# A nanobody against a YhcG N-terminal domain-containing protein

The starting design is a 123-residue nanobody whose three CDR loops sit against a largely helical surface of its target, a YhcG N-terminal domain-containing protein from Burkholderiaceae.

Starting design: EVQLVESGGGLVQPGGSLRLSCAASGFTFSWGYMSWVRQAPGKGLEWIGRIGLFGFTLYNPSLKSLVTISRDNSKNTLYLQMNSLRAEDTATYYCARIAGFGSSPADYTYDYWGQGTTVTVSS

Target: MNDLMPSSLLDEVRQLIDSARERAAVAINAELTLLYWQVGHRIEAEVLRGARAEYGQQVIGSLARQLTAEYGRGWSDKQLRHCMRLAEVFADEAIVSAVRRELSWTHLKTLIYIDDPVKP

A model of the two together, with the target as the first chain:
């Protein structure tokens, strides 16, 4: 089968497709990053309201089980702890809103563990 | 019963360094958000900084270059390292457990405080 399509057309269309897919991935990652921060921030507030530090251990386990049942994989105990870590590193939502377009969730997880002064 | 007990205060010369400790008991320390706060004689409370569950810190910008907060969860102990001390750092230093975040550290509330340890910076 001869392909009569010019290589410049294929390359240019390929670049258009790849560029659009990258922009979409960046936008999705930015929204998920903000969501994870907001989840971590809300859990922090709940832990403080419980009047006991042990309350936080129970809250994380219970919340992970319920969210996994309702929304599937991606809401594990481990993921919720990552969300809390993100909220601890970025104490101000405005900072997270500013950086989320530049950094993916994977990059932010890497950054918050690289800069961690004390590891679990 | 929650208890916070500071130690390590004393007399130090200007330019010196000092490490304060806060021994915690009566709660799961690894789930406590903790601050150091100080009060110079005749002055109000001044927030120094806080440390979260994962060890990330936030500092009063005016003190950031002089202090380091750390925690050792295996020893239930919070630390404050102070360097290049000046006479104006003379104060009673408290550790406190955060009970509520606000929009800024000025809005933090605390449910338990230690008795304080006194640091005097004098020649």
């Amino acid at each position: 089968m001869n392909d009569l399509m010019p290589s410049s057309l294929l390359d240019e269309v390929r670049q258009l497709i790849d560029s659009a897919r990258e922009r979409a991935a960046v936008a999705i990652n930015a929204e998920l990053t903000l969501l994870y921060w907001q989840v971590g921030h809300r859990i922090e507030a709940e832990v403080l309201r419980g009047a006991r530090a042990e309350y936080g251990q129970q809250v994380i386990g219970s919340l992970a089980r319920q969210l996994t049942a309702e929304y599937g994989r991606g809401w594990s105990d481990k993921q919720l702890r990552h969300c809390m870590r993100l909220a601890e590193v970025f104490a101000d939502e405005a900072i997270v809103s500013a950086v989320r377009r530049e950094l993916s969730w994977t990059h932010l997880k890497t950054l918050i563990y690289i800069d961690d002064p004390v590891k679990p | 019963e929650v208890q916070l007990v500071e130690s390590g205060g004393g007399l130090v010369q200007p330019g010196g360094s000092l490490r304060l400790s806060c021994a915690a008991s009566g709660f799961t320390f690894s789930w406590g958000y903790m601050s150091w706060v100080r009060q110079a004689p005749g002055k109000g409370l001044e927030w120094i900084g806080r440390i979260g569950l994962f060890g990330f810190t936030l500092y009063n910008p005016s003190l950031k270059s002089l202090v380091t907060i750390s925690r050792d969860n295996s020893k239930n102990t919070l630390y404050l390292q102070m360097n290049s001390l000046r006479a104006e750092d003379t104060a009673t230093y408290y550790c406190a457990r955060i009970a509520g975040f606000g929009s800024s550290p000025a809005d933090y509330t605390y449910d338990y405080w230690g008795q304080g340890t006194t640091v005097t910076v004098s020649s």

Residues are numbered sequentially along each chain, not by an antibody scheme. CDR1 lies against the target's Val47, Leu48 and Gln57, CDR2 gathers around its Glu88, and CDR3 reaches its Leu48. All structures and binding effects here are computed, and only experiments could confirm them. Each mutant is made from and compared with the baseline, the best design so far.

## Gly52 to Ala

Gly52 in CDR2 grazes the target's Glu88. Does changing it to Ala affect binding?

It seems to: predicted binding weakens sharply, and the mutation is dropped. The mutant has no reliable placement on the target, perhaps because even a methyl group crowds the loop.

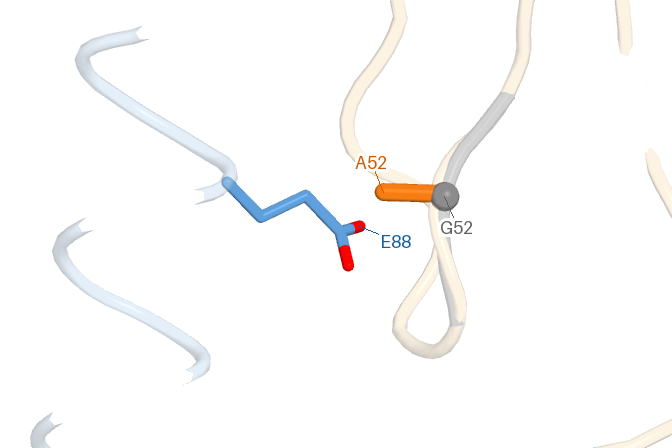
Gly52 to Ala laid onto the baseline's pose, with the old residue gray, the new side chain orange and the target's Glu88 blue. Here and below, any dashes link polar atoms that lie close in one sampled model; a bond that most other predictions lack is treated as absent in the text.

## Thr28 to Ser

Thr28 in CDR1 lightly brushes the target's Ala53, Glu54 and Gln57. What's the verdict on Ser here?

Neutral. Predicted binding is about the same, so the baseline stands. Ser28 rests against the target's Ala53, and the binder's Phe101 gains contact with the target's Glu44. Threonine's methyl group appears dispensable.

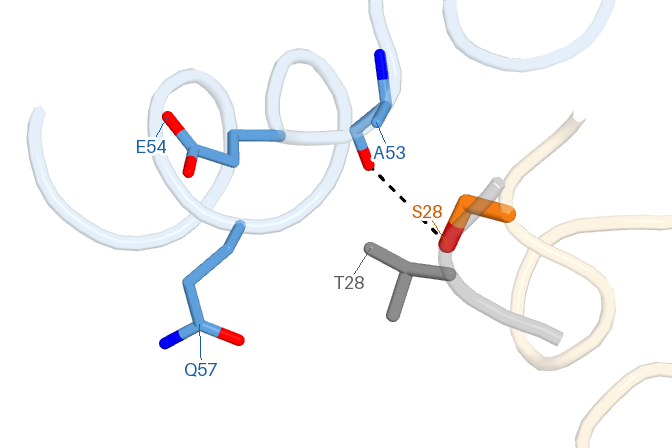
Thr28 to Ser beside the target's Ala53, Glu54 and Gln57.

## Phe54 to Val

Phe54 in CDR2 lies against the target's Met84, Arg85 and Glu88, and its backbone hydrogen-bonds to that glutamate. Is binding impaired by Val?

Yes, severely, by prediction, and Phe stays. No dependable binding mode emerges. Valine is probably too short to cover the helix surface beneath the ring.

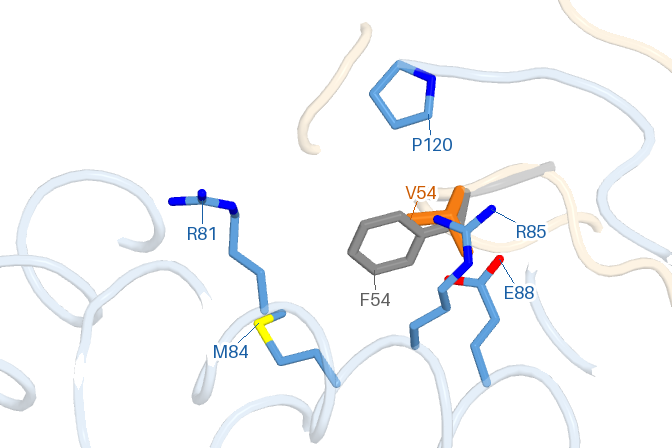
Phe54 to Val laid onto the baseline's pose, near the target's Met84, Arg85 and Glu88.

## Phe56 to Glu

Phe56 in CDR2 contacts the target's Arg85, Glu88, Val89, Ile112 and Pro117, with a backbone hydrogen bond to Glu88. Does replacing it with Glu matter?

It seems to: modelled binding is far weaker, and Phe is kept. The complex becomes uncertain, plausibly because a carboxylate suits neither the hydrophobic patch nor the target's nearby glutamate.

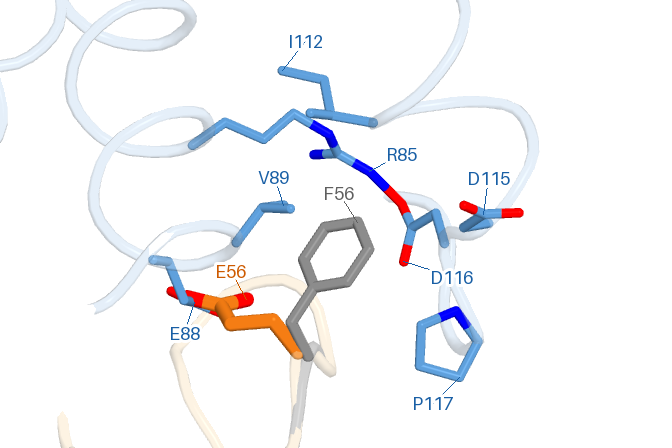
Phe56 to Glu laid onto the baseline's pose, near the target's Glu88, Val89 and Ile112.

## Phe54 to Glu

What's the verdict on Glu in place of Phe54, whose ring covers the target's Met84, Arg85 and Glu88?

Unfavorable, with much weaker predicted binding, so the baseline holds. The mutant finds no convincing position. Any attraction to the target's Arg85 is probably outweighed by losing the ring and approaching its Glu88 with a like charge.

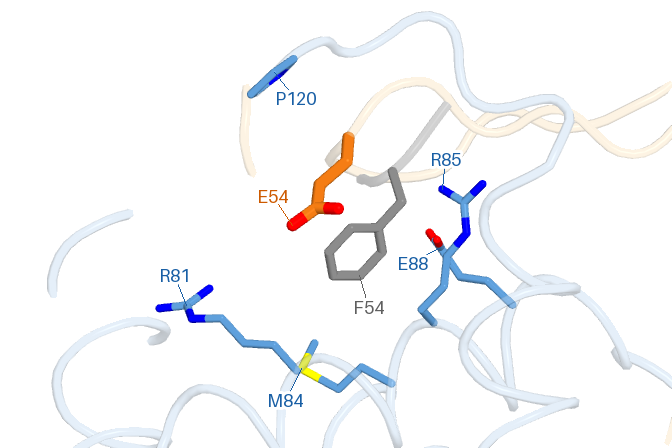
Phe54 to Glu with the target's Met84, Arg85 and Glu88.

## Thr28 to Arg and Gly100 to Trp

Thr28 skims the target's Ala53, Glu54 and Gln57, while Gly100 in CDR3 just reaches its Leu48. Is binding impaired by making them Arg and Trp, respectively?

Yes, it is predicted to weaken, and neither mutation is kept. The new contacts cannot be assigned reliably. Either bulky side chain might crowd the interface, but their effects cannot be separated.

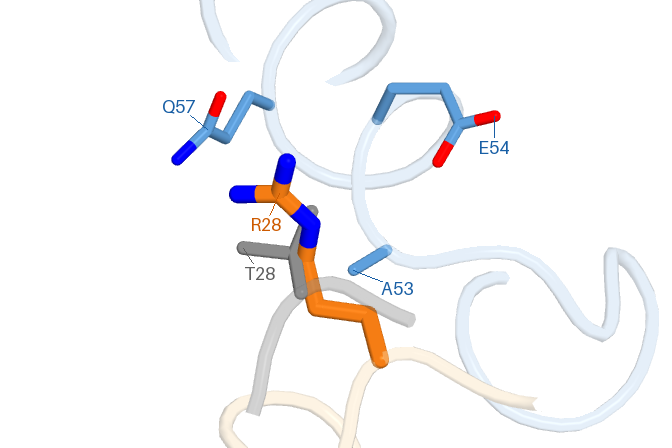
Thr28 to Arg with the target's Ala53, Glu54 and Gln57.

## Leu53 to Ile

Leu53 in CDR2 hydrogen-bonds through its backbone to the target's Glu88. Does switching to Ile affect binding?

It seems to: predicted binding improves, and this mutant becomes the baseline. Ile53 makes the same bond, so its contacts don't explain the gain. Branching closer to the backbone may steady the loop.

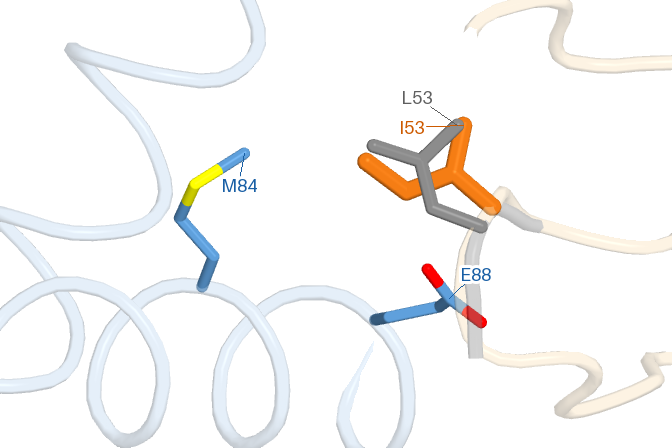
Leu53 to Ile with the target's Met84 and Glu88.

## Phe101 to Leu

Phe101 in CDR3 now leans on the target's Glu44 and Leu48. What's the verdict on Leu?

Neutral. Computed binding hardly moves, and the baseline keeps Phe. Leu101 touches the same residues, and the binder's Tyr33 gains a hydrogen bond to the target's Glu44. An aromatic ring seems unnecessary here.

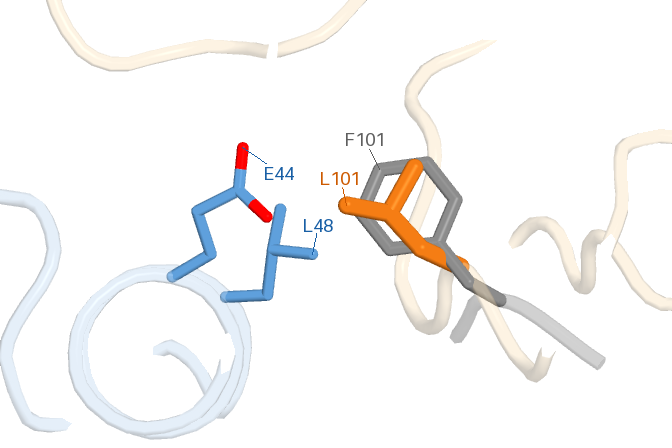
Phe101 to Leu with the target's Glu44 and Leu48.

## Trp31 to Ala

Trp31 in CDR1 nestles against the target's Val47, Gly56 and Gln57. Is binding impaired by Ala?

Yes, the predicted loss is large, and Trp remains. The nanobody can no longer be placed with confidence. The broad indole probably fills space over the target's glycine that a methyl group cannot.

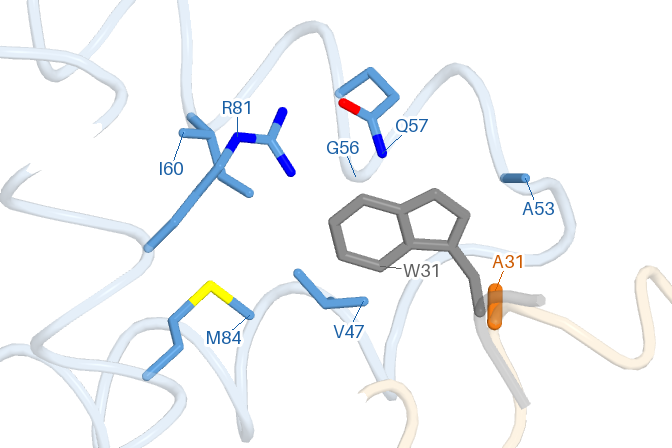
Trp31 to Ala with the target's Val47, Gly56, Gln57 and Ile60.

## Phe101 to Arg

Does binding change when Arg replaces Phe101 against the target's Glu44 and Leu48?

It seems to: modelled binding strengthens, giving a new baseline. Arg101 lies along the target's His41, Glu44 and Leu48, forms a salt bridge with Glu44 and hydrogen-bonds to the backbone of its Ala91. The binder's Ile98 also meets the target's Leu48. Arginine likely preserves nonpolar contact through its long stem while adding a complementary charge.

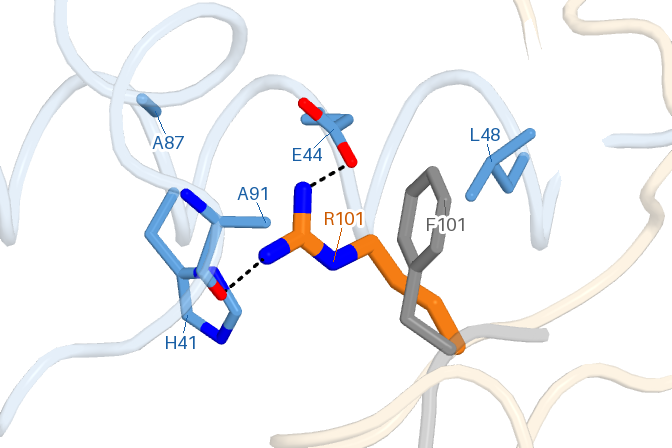
Phe101 to Arg with the target's His41, Glu44, Leu48 and Ala91.

## Gly52 to Ala and Phe56 to Leu

Gly52 grazes the target's Glu88. Phe56 bonds to that residue through its backbone and contacts the target's Glu88, Val89, Ile112 and Asp115. Is binding impaired by Ala52 with Leu56?

Yes, greatly, in the prediction, and both are discarded. No trustworthy arrangement emerges. Ala52 alone causes a similar loss in the starting design, so leucine's share is unknown.

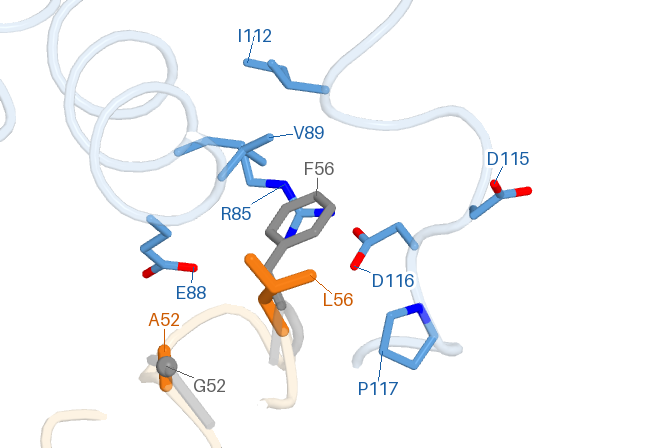
Gly52 to Ala and Phe56 to Leu with the target's Glu88, Val89, Ile112 and Asp115.

## Gly52 to His

Does it matter if His replaces Gly52, at the edge of the target's Glu88?

It seems to: predicted binding falls steeply, and Gly stays. The mutant's position is unresolved. Since small and large replacements both fare badly, the loop may need glycine's compactness or its unusual backbone angles.

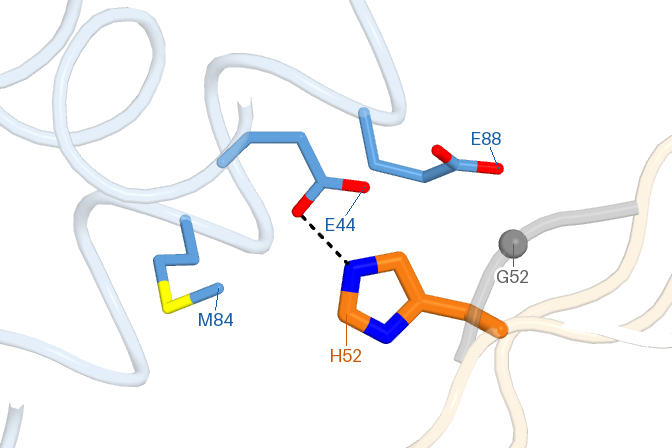
Gly52 to His with the target's Glu44, Met84 and Glu88.

## Gly32 to Ser

Gly32 in CDR1 has no consistent contact with the target. What's the verdict on Ser?

Neutral. Expected binding is essentially unchanged, and the baseline stands. Ser32 brushes the target's Leu48, while the binder's Tyr33 gains a hydrogen bond to the target's Glu44 and contact with its Glu88. The binder's Arg101 shifts its hydrogen bond from the target's Ala91 backbone to that of Ala87, and the binder's Ile98 loses its contact. These changes may cancel out.

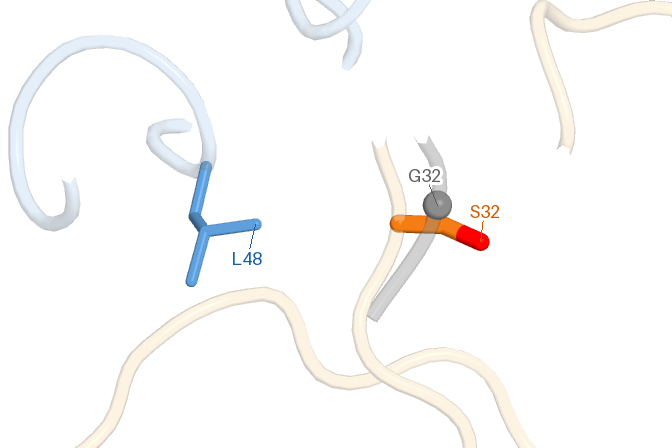
Gly32 to Ser with the target's Leu48.

## Phe54 to Leu and Ile98 to Val

Phe54 covers the target's Met84, Arg85 and Glu88, and Ile98 in CDR3 touches its Leu48. Is binding impaired by Leu54 with Val98?

Yes, computed binding is far weaker, and neither is carried forward. The modelled complex is too uncertain to interpret. Losing the ring would fit the other Phe54 mutants, though Val98 may contribute.

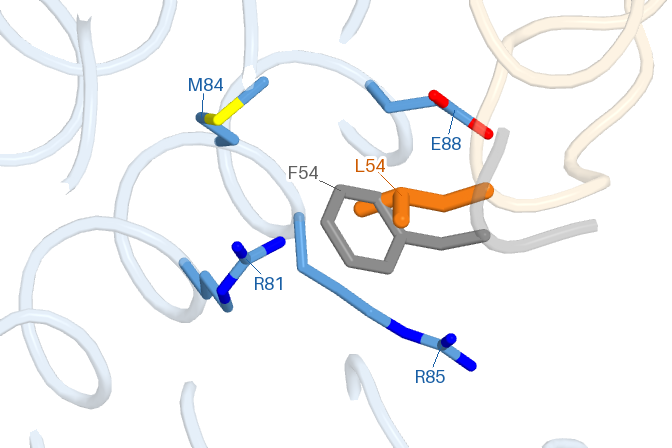
Phe54 to Leu with the target's Arg81, Met84, Arg85 and Glu88.

## Gly32 to Ser and Arg101 to Leu

Gly32 lacks a steady partner, while Arg101 contacts the target's His41, Leu48 and Ala91 backbone and forms a salt bridge with its Glu44. Do Ser32 and Leu101 together affect binding?

They seem to: predicted binding improves, and both enter the baseline. Leu101 rests on the target's His41, Glu44 and Leu48 without arginine's polar bonds, and Ser32 just reaches that leucine, which the binder's Ile98 leaves. The binder's Tyr33 hydrogen-bonds to the target's Glu44 and touches its Glu88, while the binder's Gly102 backbone bonds to the target's His41. Neither Ser32 nor Leu101 helps as a single mutation in earlier baselines, so the benefit may depend on their combination.

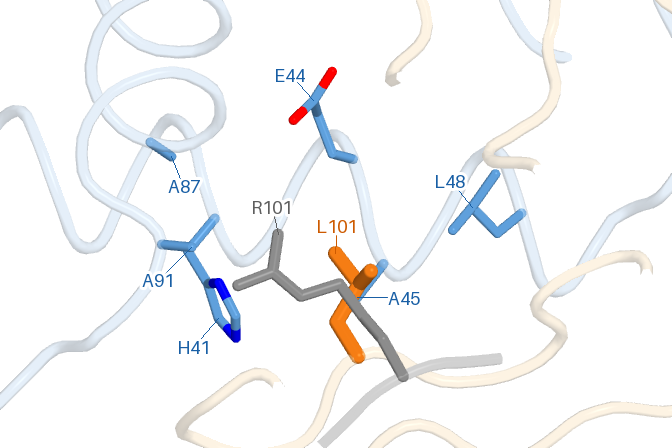
Arg101 to Leu with the target's His41, Glu44 and Leu48.

## Tyr33 to Arg and Phe56 to Val

Tyr33 in CDR1 hydrogen-bonds to the target's Glu44 and touches its Leu48 and Glu88. Phe56 covers the patch around the target's Val89 and Ile112. What's the verdict on Arg33 with Val56?

Unfavorable, with far weaker predicted binding, so both rings stay. No credible fit is found. Losing either aromatic surface could be responsible.

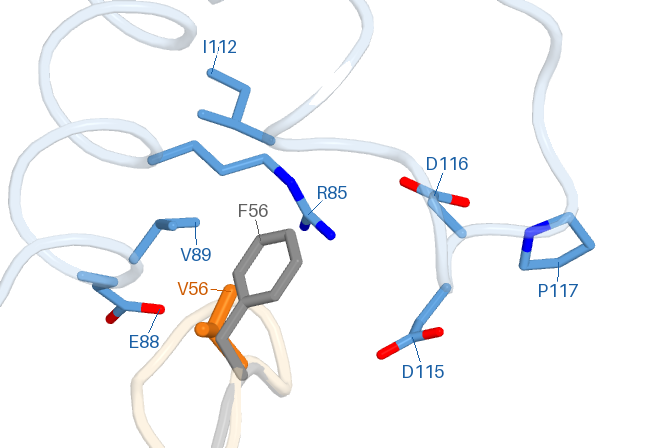
Phe56 to Val with the target's Arg85, Glu88, Val89 and Ile112.

## Ser103 to His

Ser103 in CDR3 shares a backbone-to-backbone hydrogen bond with the target's Glu93. Is binding impaired by His?

No, it is predicted to be preserved, and the baseline keeps Ser. His103 retains that bond and adds another to the same glutamate. The addition may be worth little because water competes for both partners.

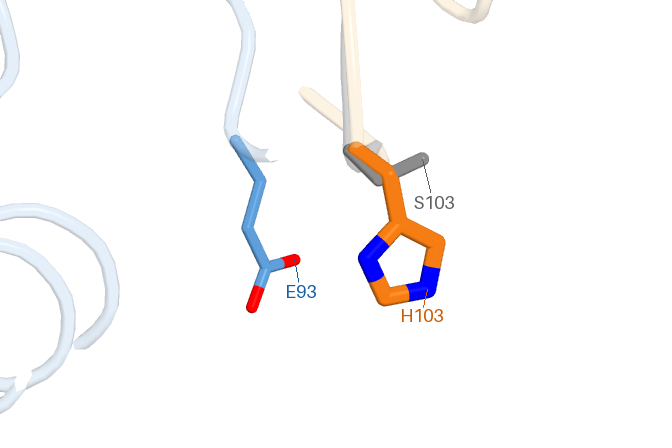
Ser103 to His with the target's Glu93.

## Arg50 to Asp

Arg50 in CDR2 hydrogen-bonds to the backbone of the target's Glu88. Does Asp here affect binding?

It seems to: modelled binding weakens greatly, and Arg is retained. The mutant has no well-defined place on the target. Aspartate cannot donate the same bond and probably repels the glutamate.

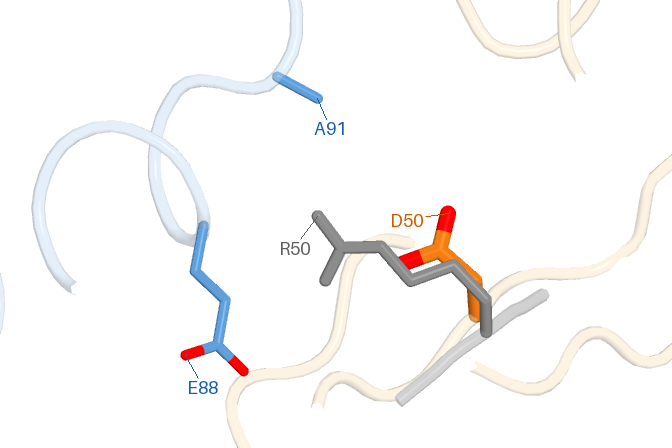
Arg50 to Asp with the target's Glu88 and Ala91.

## The final design

The best design overall carries Gly32 to Ser, Leu53 to Ile and Phe101 to Leu, the last by way of Arg. It is predicted to bind far better than the start, with moderate confidence in the modelled interface.

Final design: EVQLVESGGGLVQPGGSLRLSCAASGFTFSWSYMSWVRQAPGKGLEWIGRIGIFGFTLYNPSLKSLVTISRDNSKNTLYLQMNSLRAEDTATYYCARIAGLGSSPADYTYDYWGQGTTVTVSS

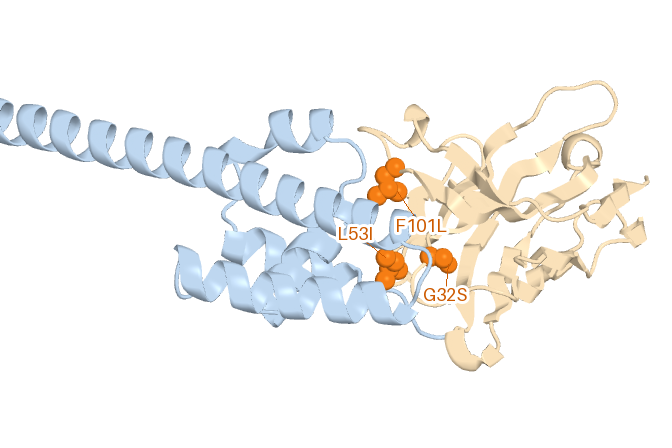
The final complex, with the target pale blue, the binder pale orange and side chains that differ from the start as orange spheres.

## What this target wants from a binder

The predictions favor a CDR2 that holds the target's Glu88 through backbone hydrogen bonds from binder positions 53 to 56. They favor Arg at 50, Gly at 52, Ile over Leu at 53, and Phe at 54 and 56, where the rings cover the target's Met84, Arg85, Val89 and Ile112.

In CDR1, they favor a broad Trp31 over the target's Val47 and Gly56. The binder's Tyr33 spans the target's Glu44 and Glu88, though it is never mutated alone. Binder position 101 accepts Phe, Arg or Leu, all offering nonpolar contact to the target's Leu48, and does best as Leu paired with Ser32. The binder also tolerates Ser at 28 and His at 103.

The predictions argue against adding a side chain at binder position 52, shrinking the aromatic residues at 31 or 54, and placing acidic residues at 50, 54 or 56, close to the target's Glu88.